# Fitting a nanobody to the helical face of an acylphosphatase

How do you grip a surface where a few hydrophobic side chains lie among charged and polar ones? A binder must cover the oily parts while compensating polar groups for the water they lose. That is the problem at this mostly helical site on our target, the acylphosphatase of *Vagococcus acidifermentans*.

Target sequence: MPDFPETELIAKRLIFSGNVQGVGFRQQFSLIAKKVGVTGWVRNLPDGRVESLVQGTEEKIAFLISYMQQQKRLFIRDVAEEQRDVSSELSHFSILY

Starting nanobody (VHH): EVQLVESGGGLVQAGGSLRLSCAASGFTFSSKTMTWYRQAPGKEREWVAAILSSGDTFYADSVKGRFTISRDNSKNTVYLQMNSLKPEDTAVYYCNVPLRDSRGRLIFYWGQGTQVTVSS

Numbering runs sequentially along each chain and follows no antibody scheme. Every structure and binding outcome here is a computed prediction, untested by experiment. Each trial is made on, and compared with, the best design so far, called the template.

## 1. Position 33

In the binder's CDR1 loop, T33 hydrogen-bonds to target E59 through backbone and side chain. Is predicted binding lower or higher after T to K at position 33?

Far lower, and the template stays. No reliable pose emerges, so contacts cannot explain the loss. A nearby glutamate is evidently not enough to make lysine fit.

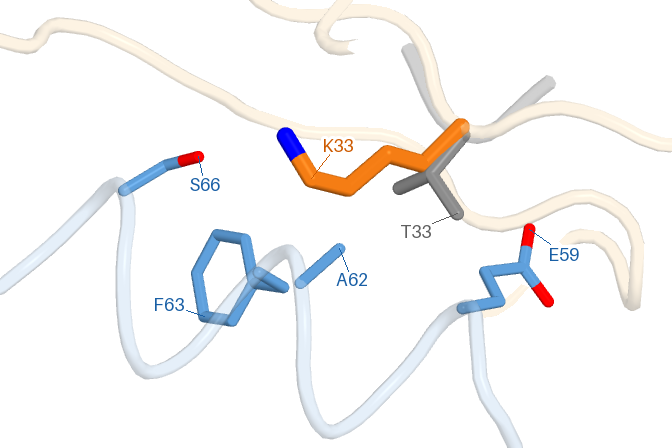
T to K at position 33 near target E59, A62, F63 and S66, with the old side chain gray, the new one orange and target residues blue. Dashes in these pictures mark polar contacts in a single prediction; the description keeps to bonds found in a majority of the models.

## 2. Positions 53 and 108

S53 in CDR2 hydrogen-bonds to target E59, and F108 in CDR3 rests against target S66 and Q69. Would you regret ordering S to N at position 53 with F to W at position 108?

Not really; predicted binding is about the same, and the template stands. N53 touches target E59 without hydrogen bonding, while W108 contacts target Q69 and hydrogen-bonds to Q70. A loss and a gain may cancel.

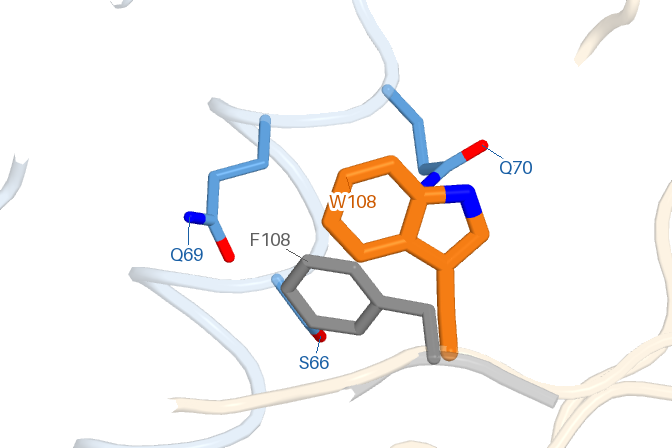
F to W at position 108, with target S66, Q69 and Q70.

## 3. Position 100

R100 in CDR3 forms salt bridges with target E58 and E81 but lies near the positive target residue K12. Should R to N at position 100 go into affinity maturation?

It is optional, as modelled binding seems unaffected, and it is not kept. N100 makes no lasting contact, and binder L106 shifts from target A62 to S66. Relief from repulsion may offset the lost salt bridges.

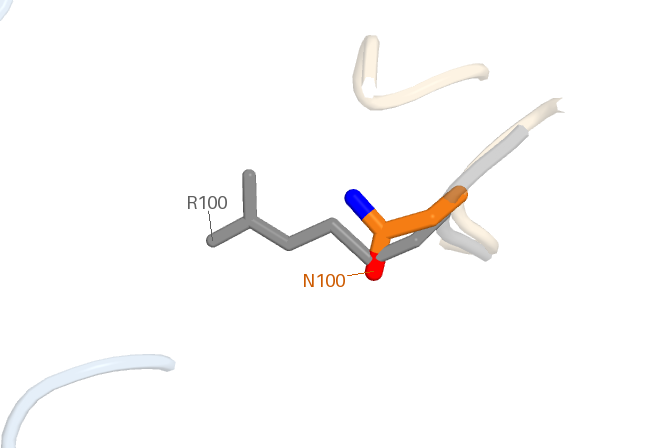
R to N at position 100, with the old binder overlaid on the new pose and no target residue near enough to draw.

## 4. Positions 52 and 104

L52 in CDR2 lies against target E59 and K60, while G104 in CDR3 has no steady partner. Does predicted binding fall or rise with L to N at position 52 and G to L at position 104?

It falls, so the pair is dropped. N52 only grazes target E59, although L104 reaches target M1 and binder P98 gains target A62. Lost leucine packing is a plausible cause, but neither substitution is isolated.

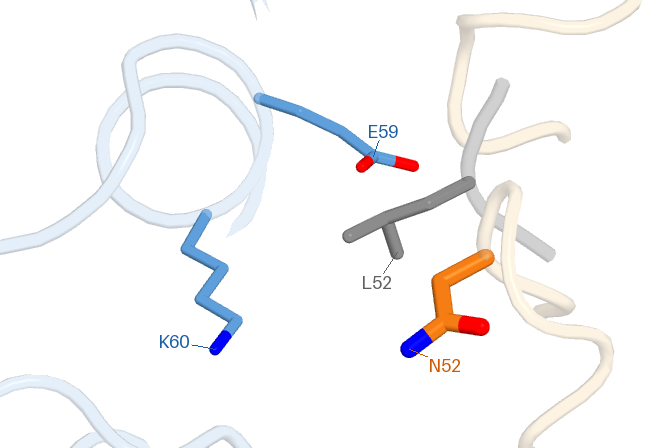
L to N at position 52, with target E59 and K60.

## 5. Position 33

The template's T33 hydrogen-bonds to target E59. Is T to Q at position 33 an order you would regret?

Not really; expected binding is essentially unchanged, and threonine stays. Q33 keeps the backbone hydrogen bond, bonds to the backbone of target E59, and leans on target E59 and F63. A neutral, flexible side chain apparently can be accommodated.

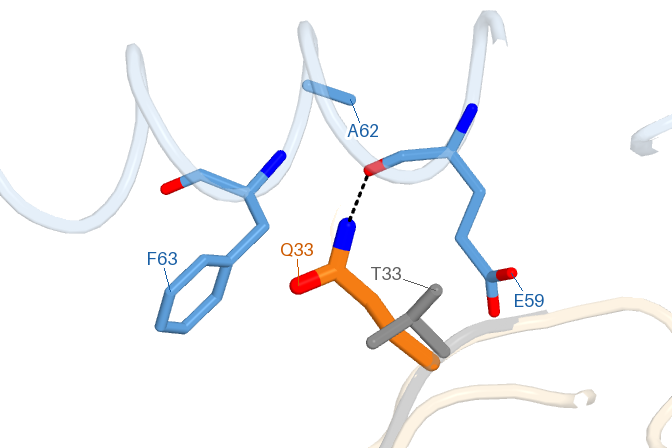
T to Q at position 33, with target E59, A62 and F63.

## 6. Position 104

Binder G104 makes no sustained target contact. Does G to F at position 104 belong in a maturation round?

You could take it or leave it, since predicted binding holds level. The ring finds no steady partner either, which probably explains the indifference. Glycine remains.

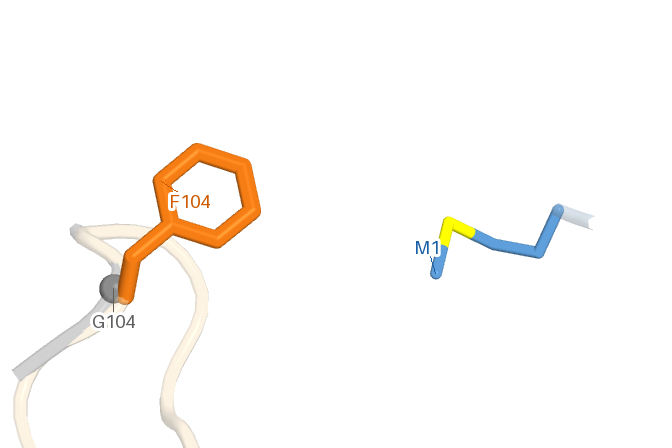
G to F at position 104, with target M1.

## 7. Position 96

N96 in CDR3 also lacks a regular target contact. Is computed binding weaker or stronger after N to D at position 96?

Neither; it is essentially the same, and the template stands. D96 stays unengaged, so the added charge seems to matter little.

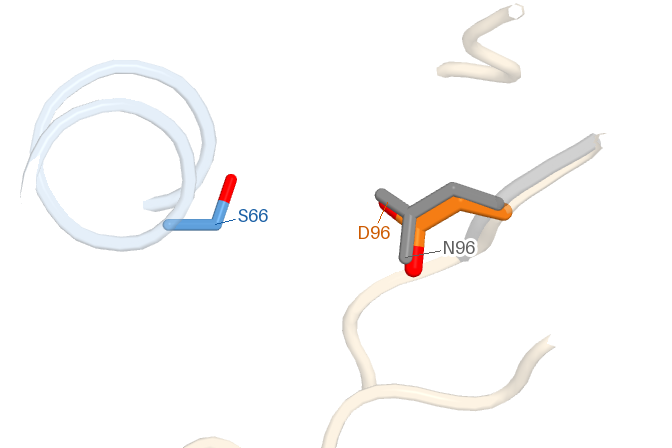
N to D at position 96, with target S66.

## 8. Positions 52 and 106

Binder L52 contacts target E59 and K60, and L106 in CDR3 covers target A62 and I65. Would you regret L to R at position 52 together with L to F at position 106?

Probably; predicted binding gets far worse, and both are discarded. The variant cannot be placed with confidence. Arginine near target K60 or a bulky ring at 106 could be responsible, but this trial cannot separate them.

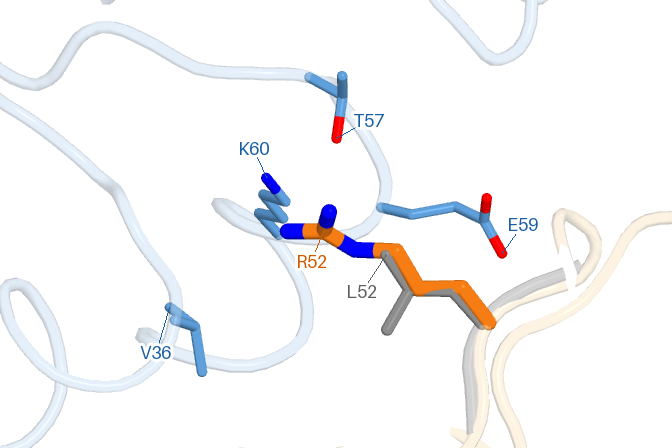
L to R at position 52, with the variant overlaid on the earlier pose beside target V36, T57, E59 and K60.

## 9. Position 53

Binder S53 hydrogen-bonds to target E59 through backbone and side chain. Should S to E at position 53 enter affinity maturation?

It is optional; modelled binding seems unaffected, and serine stays. E53 loses the hydrogen bonds and rests against target E59 despite their like charges. Surrounding water may soften the repulsion.

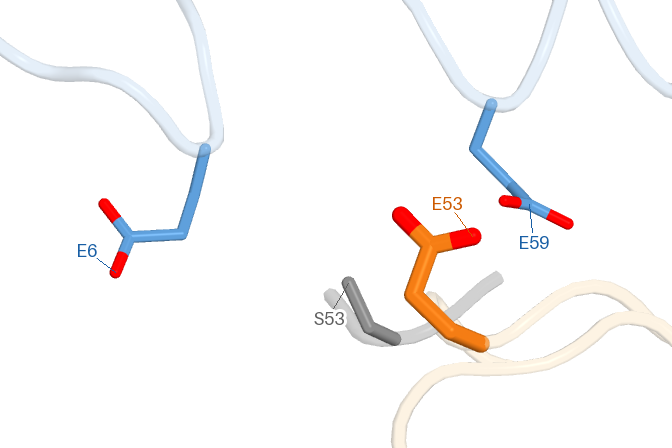
S to E at position 53, with target E6 and E59.

## 10. Position 53

Start again from S53 and its bonds to target E59. Is predicted binding lower or higher after S to F at position 53?

Neither, so the template holds. F53 retains the backbone hydrogen bond and lies against target E6 and E59. With asparagine, glutamate and phenylalanine all tolerated, the serine hydroxyl looks dispensable.

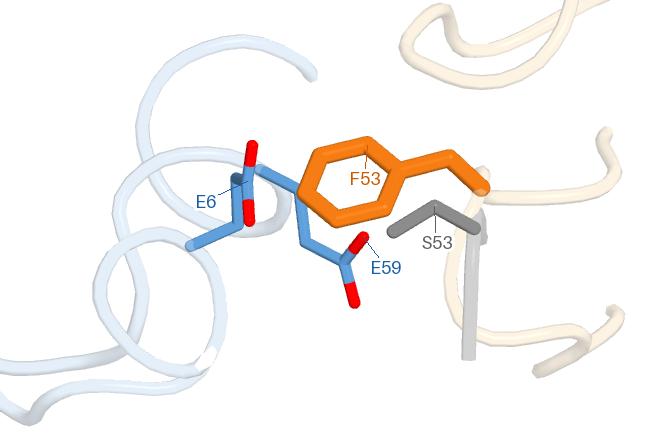
S to F at position 53, with target E6 and E59.

## 11. Positions 33 and 103

Binder T33 bonds to target E59, whereas R103 in CDR3 has no stable contact. Would you regret ordering T to K at position 33 with R to Y at position 103?

Probably; expected binding is far worse, and neither is kept. No dependable pose is found. Lysine alone did similar damage in trial 1, so it is the likely cause.

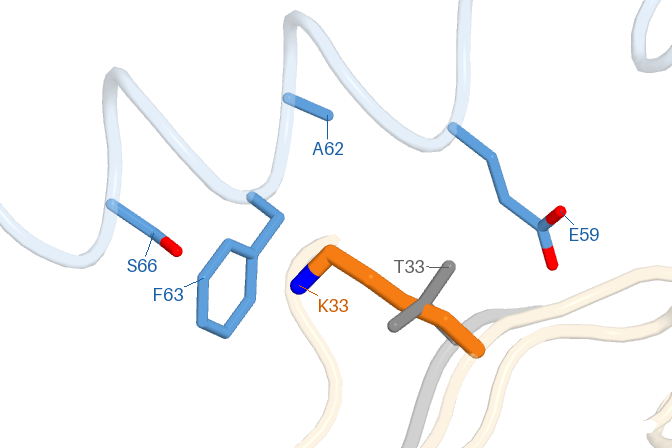
T to K at position 33, with target E59, A62, F63 and S66.

## 12. Positions 58 and 104

F58 in CDR2 sits against target K35 and V36, while binder G104 is unengaged. Should F to D at position 58 and G to K at position 104 go forward for maturation?

No; together they seem to undermine modelled binding severely, leaving no trustworthy pose. Replacing a ring with a small acid beside valine may sacrifice hydrophobic packing, though the new lysine could also contribute.

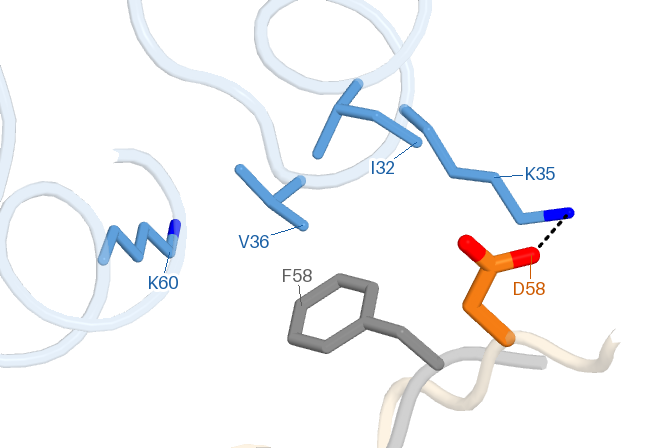
F to D at position 58, with target I32, K35, V36 and K60.

## 13. Positions 52 and 100

Binder L52 touches target E59 and K60, and binder R100 pairs with target E58 and E81. Does predicted binding fall or rise after L to H at position 52 and R to D at position 100?

It falls, and the template stays. The nanobody adopts a different pose, with H52 brushing target Q70 and D100 forming a salt bridge with target K35. Charge reversal, lost packing or both may disfavor the original placement.

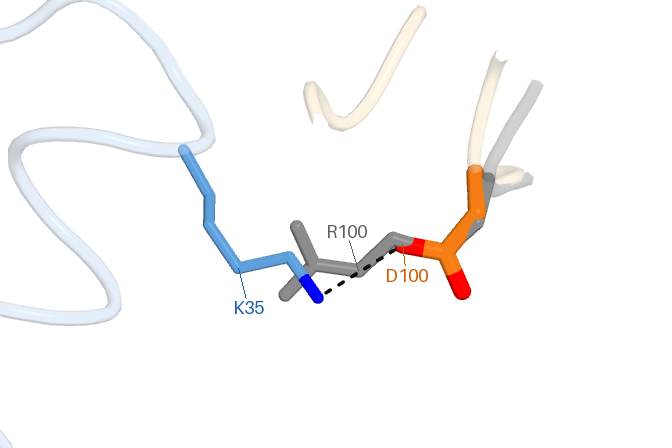
R to D at position 100 beside target K35, with the old binder overlaid on the new pose.

## 14. Position 52

The template's L52 rests on target E59 and K60. Is L to I at position 52 a substitution you would regret?

Not really; computed binding is about the same, though leucine is retained. I52 makes only light contact with the same residues, suggesting that aliphatic character matters more than an exact fit.

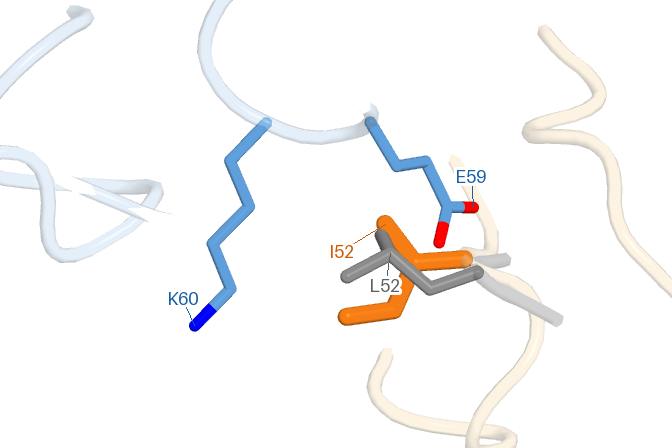
L to I at position 52, with target E59 and K60.

## 15. Positions 58 and 96

Binder F58 covers target K35 and V36, and binder N96 has no steady partner. Should maturation include F to W at position 58 with N to D at position 96?

The pair is optional, with predicted binding seemingly unaffected, and is not carried forward. W58 settles against target F63 instead, while D96 remains unengaged. Another aromatic ring can apparently find comparable packing.

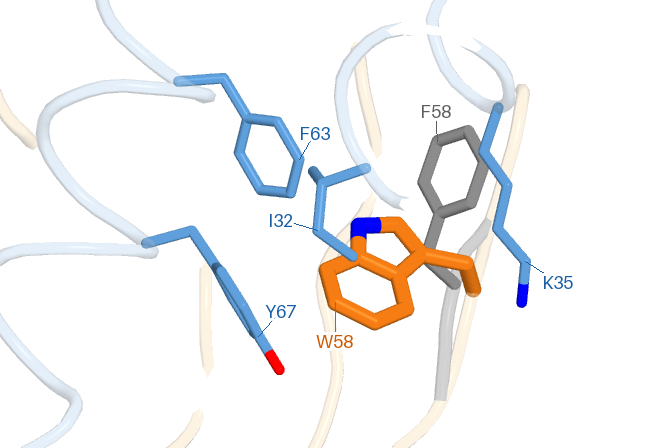
F to W at position 58 near target I32, K35, F63 and Y67, with the old binder overlaid on the new pose.

## 16. Positions 56 and 106

D56 in CDR2 has no lasting contact, and binder L106 lies on target A62 and I65. Is predicted binding lower or higher after D to S at position 56 and L to I at position 106?

Higher, and this variant becomes the template. S56 is still unengaged and I106 touches the same residues as leucine, so the contacts neither explain the gain nor show which substitution earns it.

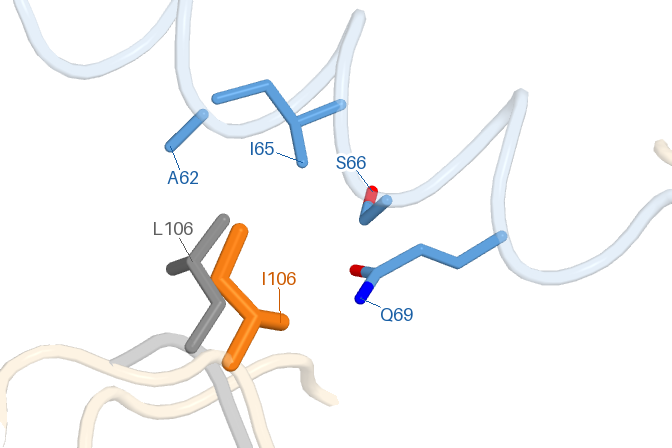
L to I at position 106, with target A62, I65, S66 and Q69.

## 17. Position 108

In the new template, F108 rests against target S66, Q69 and Q70. Would you regret ordering F to D at position 108?

No, it greatly improves predicted binding and joins the template. D108 hydrogen-bonds to target S66 and Q70. Binder I106 adds contact with target S66 and a backbone hydrogen bond to Q69, and the binder's framework W47 reaches target I32. A small carboxylate probably satisfies these hydroxyl and amide groups better than a ring, and may let the loop settle closer.

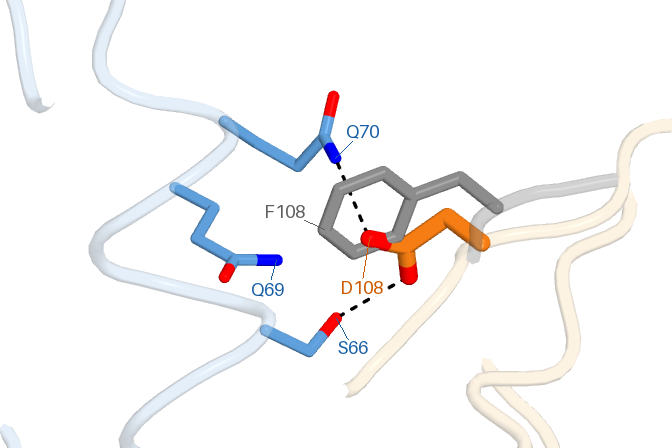
F to D at position 108, with target S66, Q69 and Q70.

## 18. Position 33

Binder T33 still hydrogen-bonds to target E59. Should T to Y at position 33 go into the maturation round?

No; it seems to weaken modelled binding. Y33 contacts target E59, A62 and F63 and bonds to the F63 backbone, and binder T35 also meets target F63. However, the side-chain bond to target E59 disappears. Threonine and glutamine both offer that residue such a bond, which may matter more than extra packing.

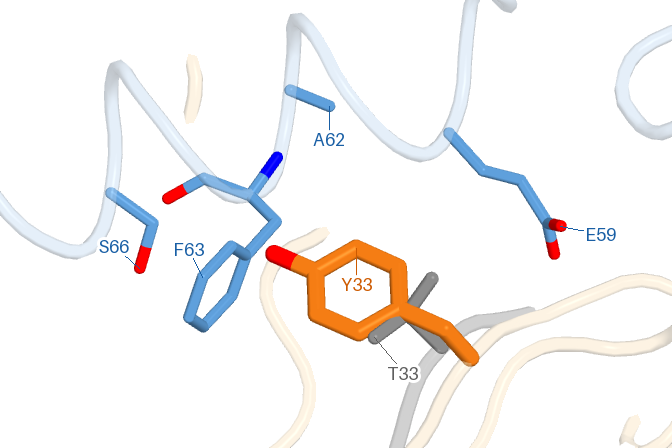
T to Y at position 33, with target E59, A62, F63 and S66.

## 19. Positions 52 and 108

Binder L52 contacts target E59 and K60, while binder D108 hydrogen-bonds to target S66 and Q70. Is expected binding weaker or stronger after L to I at position 52 and D to P at position 108?

Weaker, so the template stands. I52 only skims its partners, P108 touches target Q70 without hydrogen bonding, and binder I106 loses its backbone bond to target Q69. Since I52 alone was tolerated in the earlier template, proline is the likelier cause.

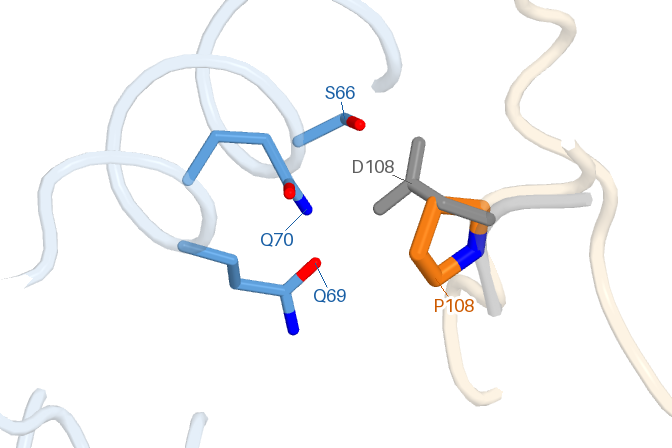
D to P at position 108, with target S66, Q69 and Q70.

## What this target wants

The best design comes from trial 17 and is predicted to bind far better than the start. It carries D to S at position 56, L to I at position 106 and F to D at position 108.

Final sequence: EVQLVESGGGLVQAGGSLRLSCAASGFTFSSKTMTWYRQAPGKEREWVAAILSSGSTFYADSVKGRFTISRDNSKNTVYLQMNSLKPEDTAVYYCNVPLRDSRGRIIDYWGQGTQVTVSS

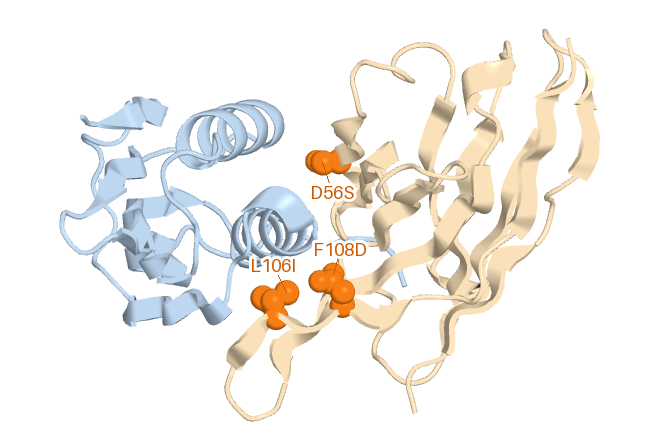
The final complex, with the target pale blue, the binder pale orange and side chains that differ from the start as orange spheres.

The predictions most clearly favor a small hydrogen-bond acceptor, aspartate, at binder position 108, facing target S66 and Q70. They also favor aliphatic side chains at 52 and 106, an aromatic at 58, and threonine or glutamine at 33 to engage target E59.

In the final model, binder W47 and A50 cover target F63, binder Y37 and W110 meet target Q70, and binder D61 and R105 pair with target K35 and D78, respectively, though no trial varies these positions. Binder positions 53, 96 and 104 accept the single substitutions tried without benefit, as does 100.

The predictions argue against lysine or tyrosine at 33. Less certainly, because they come from paired substitutions, they also discourage polar or charged residues at 52, aspartate at 58 or 100, phenylalanine at 106 and proline at 108.